# Designing a nanobody against a ribosomal L23/L25 domain protein

The target was a ribosomal protein L23/L25 N-terminal domain-containing protein from Dikarya.

Target sequence: MKKIEENNTLVFIVDIKANKRQIKDAVKKLYDVDAVKVNTLIRPDGRKKAFVRLTPDVDALDIAATKLNIV

Starting nanobody, numbered sequentially along the chain: QVQLVETGGGLVQAGGSLRLSCAASGNVSSITQMGWYRQAPGKQRELVAAISSDGEIYYADSVQGRFTISRDNAKNAVYLQMNSLTPEDTAVYFCNALAKIRGIYFMEAEYWGQGTQVTVSS

Backbone model:
């Protein structure tokens, strides 16, 4: 994923009612990583996309490859 | 963990048809949606069609009526039948899947295939 490499960011599809705090808490609970920032957008199909930027001490590519199986 | 493999791309003349196939493997029971995106040279990747596990279907306006997405649950595969192709449909087509994340009901992970080239000549 282009954003993972450039901005240390994980990408998820989330419930439209989910707020940024819930998303940060979920990422911490699941993967024991801290989010610096969460940005969201609504796709044309109505799904909500979340961009979760991680702290510099964690590599998003490693998390995606090992914890989420995203390459 | 979900892996996606696309097949069926190629070269076709305008007005022609192609059928793309995407087979999913790995933790396929977690998949909630599969679909197709495309990316033309110099353009952003765009959602073309998607089908959810409960049967809801989405099409981009540019392909409505010409493309049909379908699913074969036994093979864990989705297909994109593309009819009445024009040069504007030329792009790399990527299979996409959304999958449940254990323990978090409101979030899904997104998986991508490697892409298959579709070229429509005039």
């Amino acid at each position: 994923m282009k954003k993972i490499e450039e901005n240390n960011t994980l990408v998820f599809i989330v419930d439209i009612k989910a707020n940024k705090r819930q998303i940060k808490d979920a990422v911490k609970k699941l993967y024991d990583v801290d989010a610096v920032k969460v940005n969201t957008l609504i796709r044309p199909d109505g799904r909500k996309k979340a961009f979760v930027r991680l702290t510099p001490d964690v590599d998003a590519l490693d998390i995606a490859a090992t914890k989420l199986n995203i390459v | 963990q979900v892996q996606l493999v696309e097949t069926g791309g190629g070269l076709v003349q305008a007005g022609g048809s192609l059928r793309l196939s995407c087979a999913a493997s790995g933790n396929v029971s977690s998949i909630t949606q599969m679909g197709w995106y495309r990316q033309a040279p110099g353009k952003q990747r765009e959602l073309v069609a998607a089908i959810s596990s409960d049967g809801e279907i989405y099409y981009a306006d540019s392909v409505q009526g010409r493309f049909t997405i379908s699913r074969d649950n036994a093979k864990n595969a989705v297909y994109l039948q593309m009819n009445s192709l024009t040069p504007e449909d030329t792009a790399v087509y990527f299979c996409n899947a959304l999958a449940k994340i254990r323990g978090i009901y409101f979030m899904e992970a997104e998986y991508w295939g490697q892409g298959t080239q579709v070229t429509v000549s005039s």

All structures and outcomes described here came from computation, and none was measured experimentally.

## CDR3 and the target's helices

The first variant combined I104->F, F106->Y and M107->I in the nanobody's CDR3. I104 had rested against the target's A26 and L30, and M107 against its F12, V14 and I23. F106 had covered target A18, Q22, I23 and A26, with a backbone hydrogen bond to D15. Predicted affinity was lower, so the starting design remained the template, the best design so far. No reliable pose emerged, and the loss could not be assigned to one mutation.

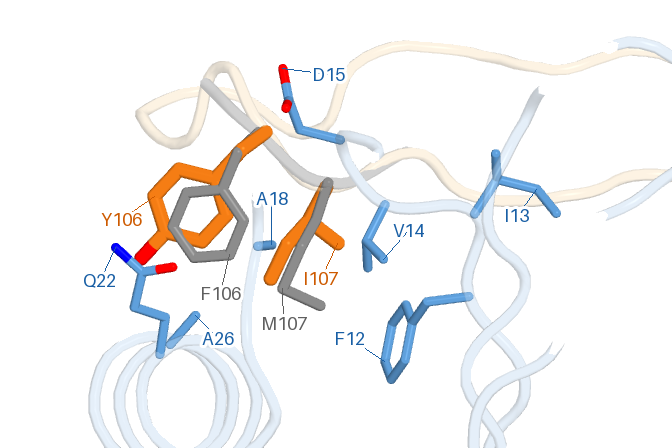
F106->Y and M107->I near target F12, V14, Q22 and A26, with old side chains gray, new ones orange and target residues blue. Dashes in these pictures mark polar contacts in a single prediction; only those that persist from model to model count as bonds in the text.

I101->P replaced a side chain lying against the target's F12 and L30. This variant ranked lower and could not be placed with confidence. Proline may have both shortened the hydrophobic reach and constrained the loop.

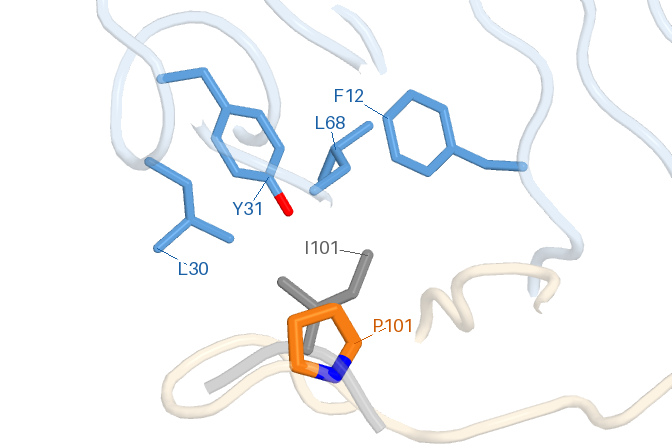
I101->P with target F12, L30, Y31 and L68.

I104->S, on its own, changed the residue facing target A26 and L30. Predicted affinity was much higher, and this became the template. Serine only grazed L30, but the nanobody's I101 now reached target L68 and M107 reached A26, while Q33 traded its hydrogen bond to target R47 for simple contact. Removing bulk probably let the loop settle better against the helix.

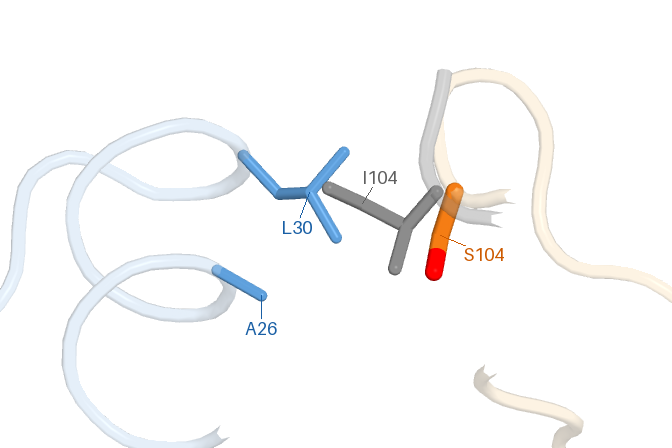
I104->S beside target A26 and L30.

## The strand edge and the helical face

Q33->A, L98->A and E108->L came together. Q33 in CDR1 had touched target R47, L98 had touched I13 and R47, and E108 had formed a salt bridge to R47 and a backbone hydrogen bond to I13. The variant was expected to be a much weaker binder. L108 kept the backbone bond and lay against I13, but A98 hardly reached that residue and A33 made no lasting contact. Although Q1 gained a backbone bond to target N69, stripping R47 of these partners was the likely cost.

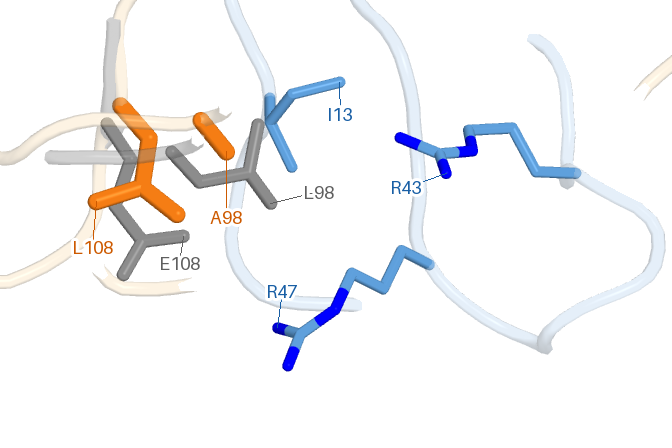
E108->L and L98->A near target I13, R43 and R47.

The next variant carried R102->P, F106->I and M107->L. R102 had only brushed target L30, F106 had spanned A18 to A26, and M107 had met F12, V14 and A26. The ranking was essentially unchanged, and the template stayed. P102 remained peripheral, I106 kept the backbone bond to D15 but lost A18 and I23, and L107 exchanged V14 for V27. Gains and losses may have cancelled.

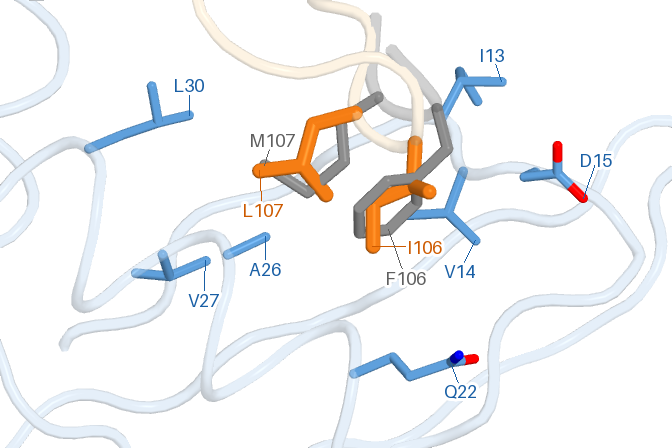
F106->I and M107->L near target D15, Q22, A26 and V27.

S104->N was paired with F106->Y, altering the slight contact with target L30 and the ring over A18, Q22, I23 and A26. Predicted affinity fell sharply, and there was no dependable pose. Both mutations added polar bulk beside a largely hydrophobic helix face, and either could have been responsible.

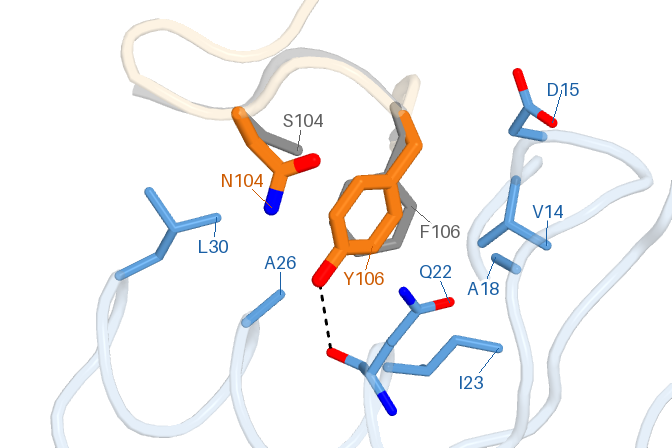
F106->Y and S104->N near target Q22, I23, A26 and L30.

F106->I then replaced that same ring with no other change. The variant ranked lower. Isoleucine held the backbone bond and touched target D15, Q22 and A26, but left A18 and I23. Small gains elsewhere, including M107 reaching target V27, apparently did not make up for the lost coverage in this template.

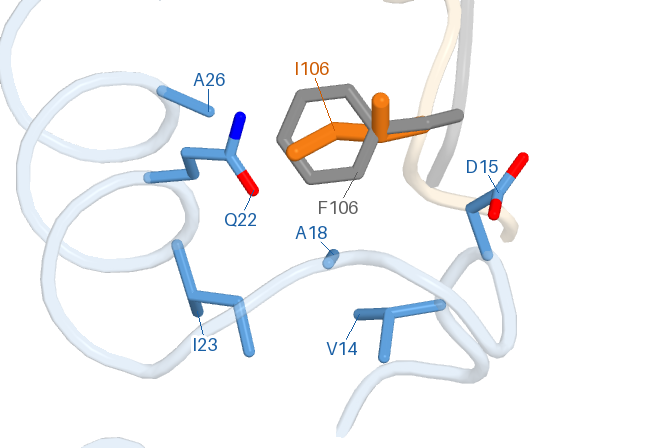
F106->I with target D15, A18, Q22, I23 and A26.

M107->I changed the methionine nestled among target F12, V14 and A26. The result was expected to be a far weaker binder, and its position on the target was uncertain. Since leucine had been tolerated here in combination, the trouble was probably isoleucine's shape, which branches right next to the backbone.

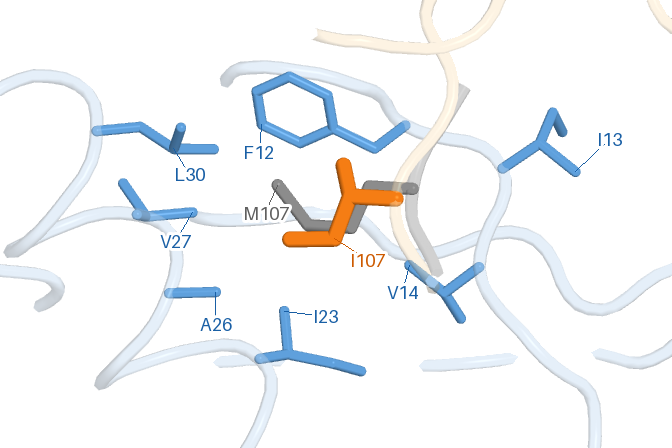
M107->I among target F12, V14, A26 and V27.

## Around the target's I13 and R47

L98->K, R102->Y and E108->L altered, respectively, the contact with target I13 and R47, a glancing touch on L30, and the salt bridge to R47. This variant ranked far lower, without a convincing pose. Adding a positive charge near R47 while removing a negative one was plausibly unfavorable, though no mutation was isolated.

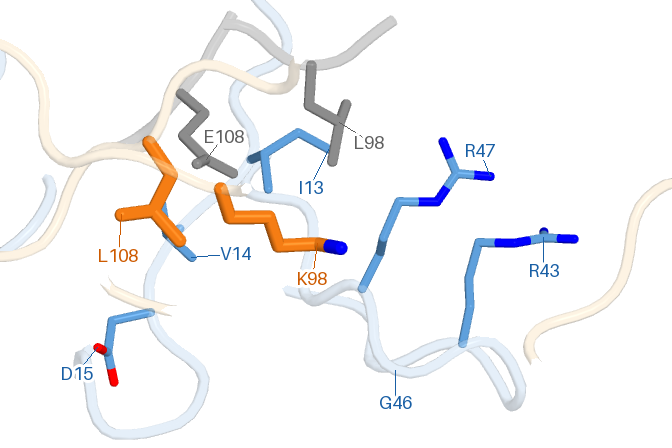
E108->L and L98->K near target I13, R43 and R47.

L98->I swapped the leucine against target I13 and R47 for its isomer. Predicted affinity held about level, and the template was retained. Isoleucine made the same contacts, while Q33 shifted from touching target R47 to hydrogen bonding with D45. Either branching pattern seemed to fit.

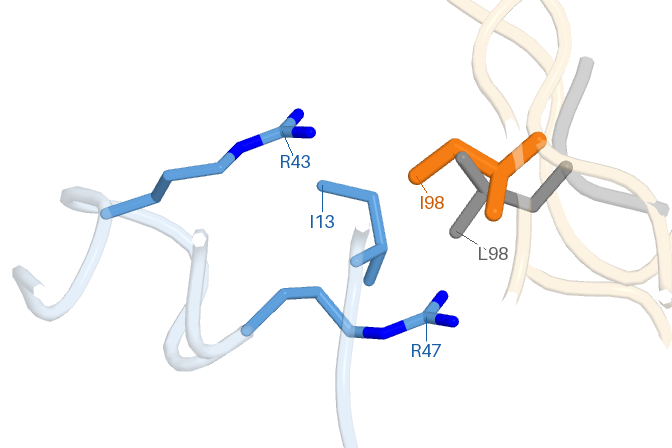
L98->I with target I13, R43 and R47.

F106->G and E110->V removed the ring on the target's helix and a glutamate that had touched I13 and formed salt bridges to R43 and K49. Predicted affinity was much lower, and no trustworthy complex was obtained. The loss of hydrophobic surface, of charge pairing, or of both could explain it.

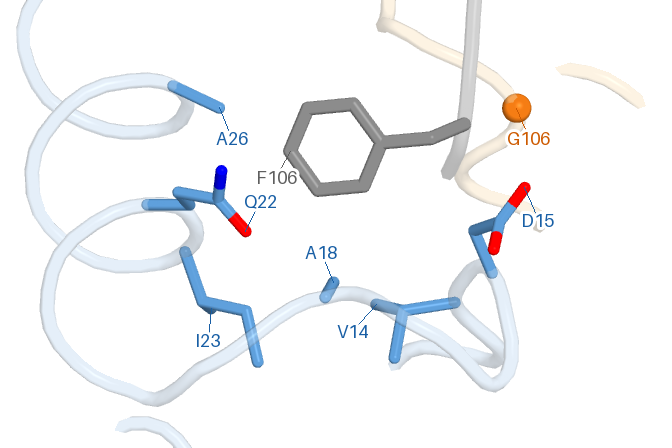
F106->G near target A18, Q22, I23 and A26.

## The CDR3 tip and its flanks

I101->D put a carboxylate where isoleucine had met target F12 and L68. The variant ranked far lower and found no well-defined pose. Burying a charge against these nonpolar residues is costly, and together with the proline result this suggested a need for a sizeable hydrophobic side chain.

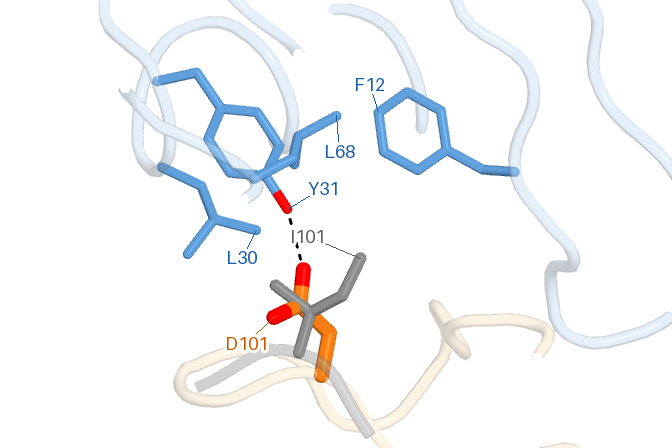
I101->D with target F12, L30, Y31 and L68.

S104->V enlarged the residue that had just skimmed target L30. This was expected to be a weaker binder. Valine touched A26 and L30, as the original isoleucine had, and M107 moved from target A26 back to I23. More contact at 104 thus seemed to come at the expense of how its neighbor sat.

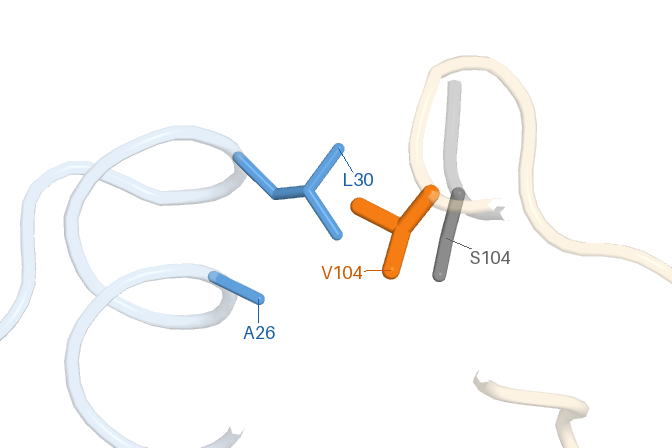
S104->V beside target A26 and L30.

R102->Q, S104->K and E108->N changed two residues at the fringe of target L30 and the glutamate paired with R47. Predicted affinity dropped steeply, and the modelling gave no credible arrangement. A long side chain at 104 and the missing charge at 108 were both reasonable suspects.

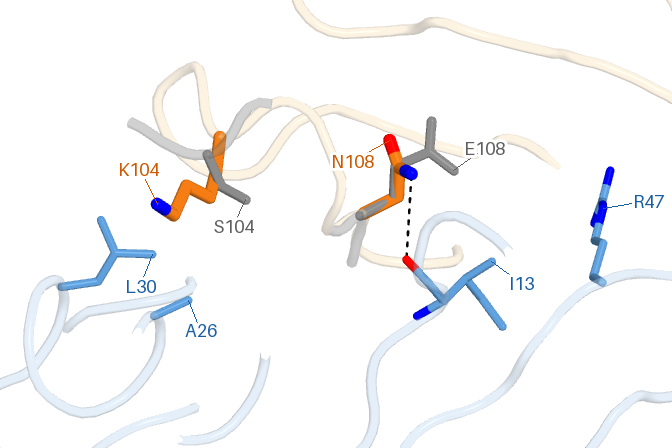
E108->N and S104->K near target I13, A26, L30 and R47.

I101->V, F106->V and E108->G shortened the side chains facing the target's F12 and L68, its helix around Q22, and its R47. The variant ranked much lower, with its pose unresolved. Trimming these anchors together probably left too little to hold the loop.

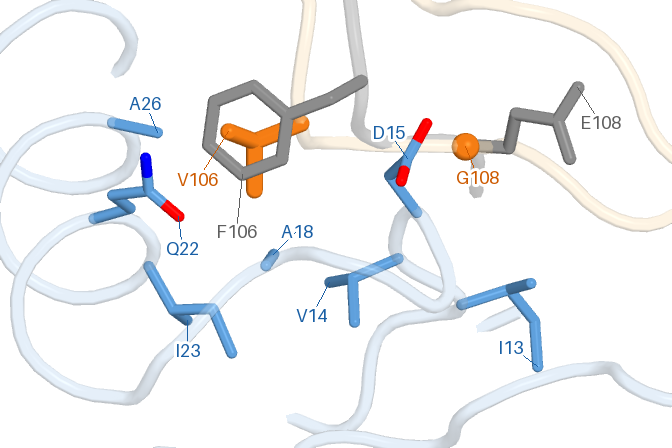
F106->V and E108->G near target I13, D15, Q22 and A26.

L98->I, F106->I and M107->L were combined next. The old residues had contacted target I13 and R47, the stretch from A18 to A26, and F12, V14 and A26, respectively. Predicted affinity was higher, and all three mutations entered the template. I98 kept its contacts, I106 held Q22, A26 and the D15 backbone bond, and L107 reached F12, A26, V27 and L30. Q33 hydrogen bonded to target D45 and R47, and S104 closed in on L30. Alone, I98 had been neutral and I106 unfavorable, so the gain probably reflected L107 or the combination, though leucine was never tried by itself.

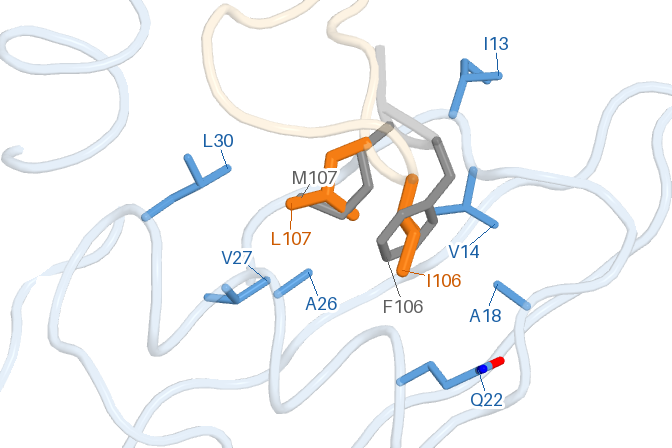
F106->I and M107->L near target Q22, A26, V27 and L30.

## The rim of the interface

T32->G removed a CDR1 side chain that had made only marginal contact with target R47. The variant ranked lower. Glycine had no persistent contact, and Q33 gained packing against R47. The contacts did not explain the loss, though glycine may have loosened the loop.

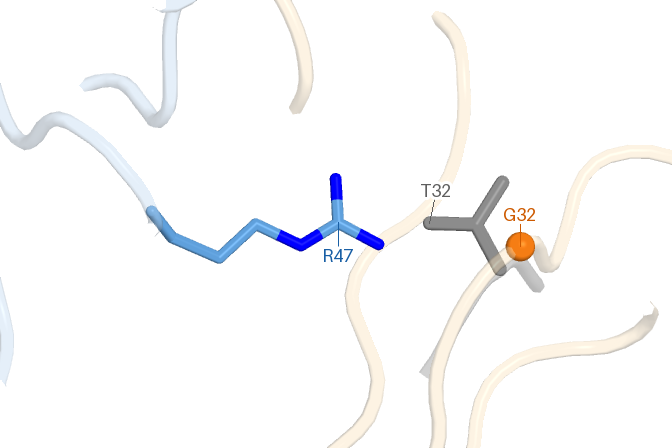
T32->G near target R47.

Y105->S and A109->V changed residues that had scarcely reached target D15 and I70, respectively. The variant was expected to be a stronger binder and became the template. S105 made no steady contact, V109 fitted against I70, and I106 gained contact with D15 while L107 lost L30. Better hydrophobic filling at I70 was a plausible reason, but the two mutations were not separated.

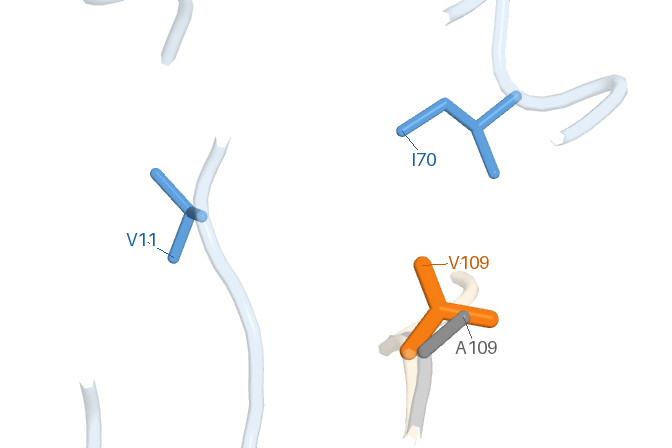
A109->V with target V11 and I70.

## What the target wants from a binder

The best design overall carried L98->I, I104->S, Y105->S, F106->I, M107->L and A109->V. It ranked far above the start, and its predicted interface was moderately confident.

Final nanobody: QVQLVETGGGLVQAGGSLRLSCAASGNVSSITQMGWYRQAPGKQRELVAAISSDGEIYYADSVQGRFTISRDNAKNAVYLQMNSLTPEDTAVYFCNAIAKIRGSSILEVEYWGQGTQVTVSS

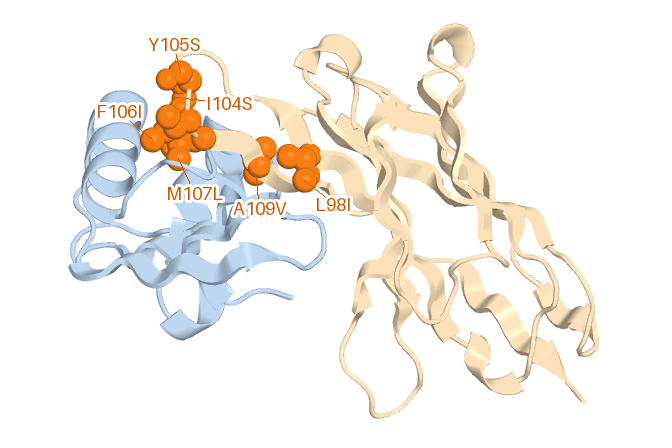
The whole final complex, with the target pale blue, the nanobody pale orange and side chains that differ from the start as orange spheres.

The predictions favored an interface carried by CDR3, with backbone hydrogen bonds from 106 and 108 to the target's D15 and I13. They favored hydrophobic side chains at 98 for target I13, at 101 for F12, and at 107 for F12, A26 and V27. Position 106 suited phenylalanine, or isoleucine when accompanied by L107. Position 104 did best with a small serine, and valine at 109, introduced with S105, filled space beside target I70.

On the polar side, the favored designs kept E108 and E110 opposite the target's R47, R43 and K49, supported by hydrogen bonds from Q33 and framework Y37. Every variant lacking either glutamate ranked far lower, although always with other mutations present. The predictions argued against proline or aspartate at 101, larger side chains at 104, isoleucine at 107 and glycine at 32.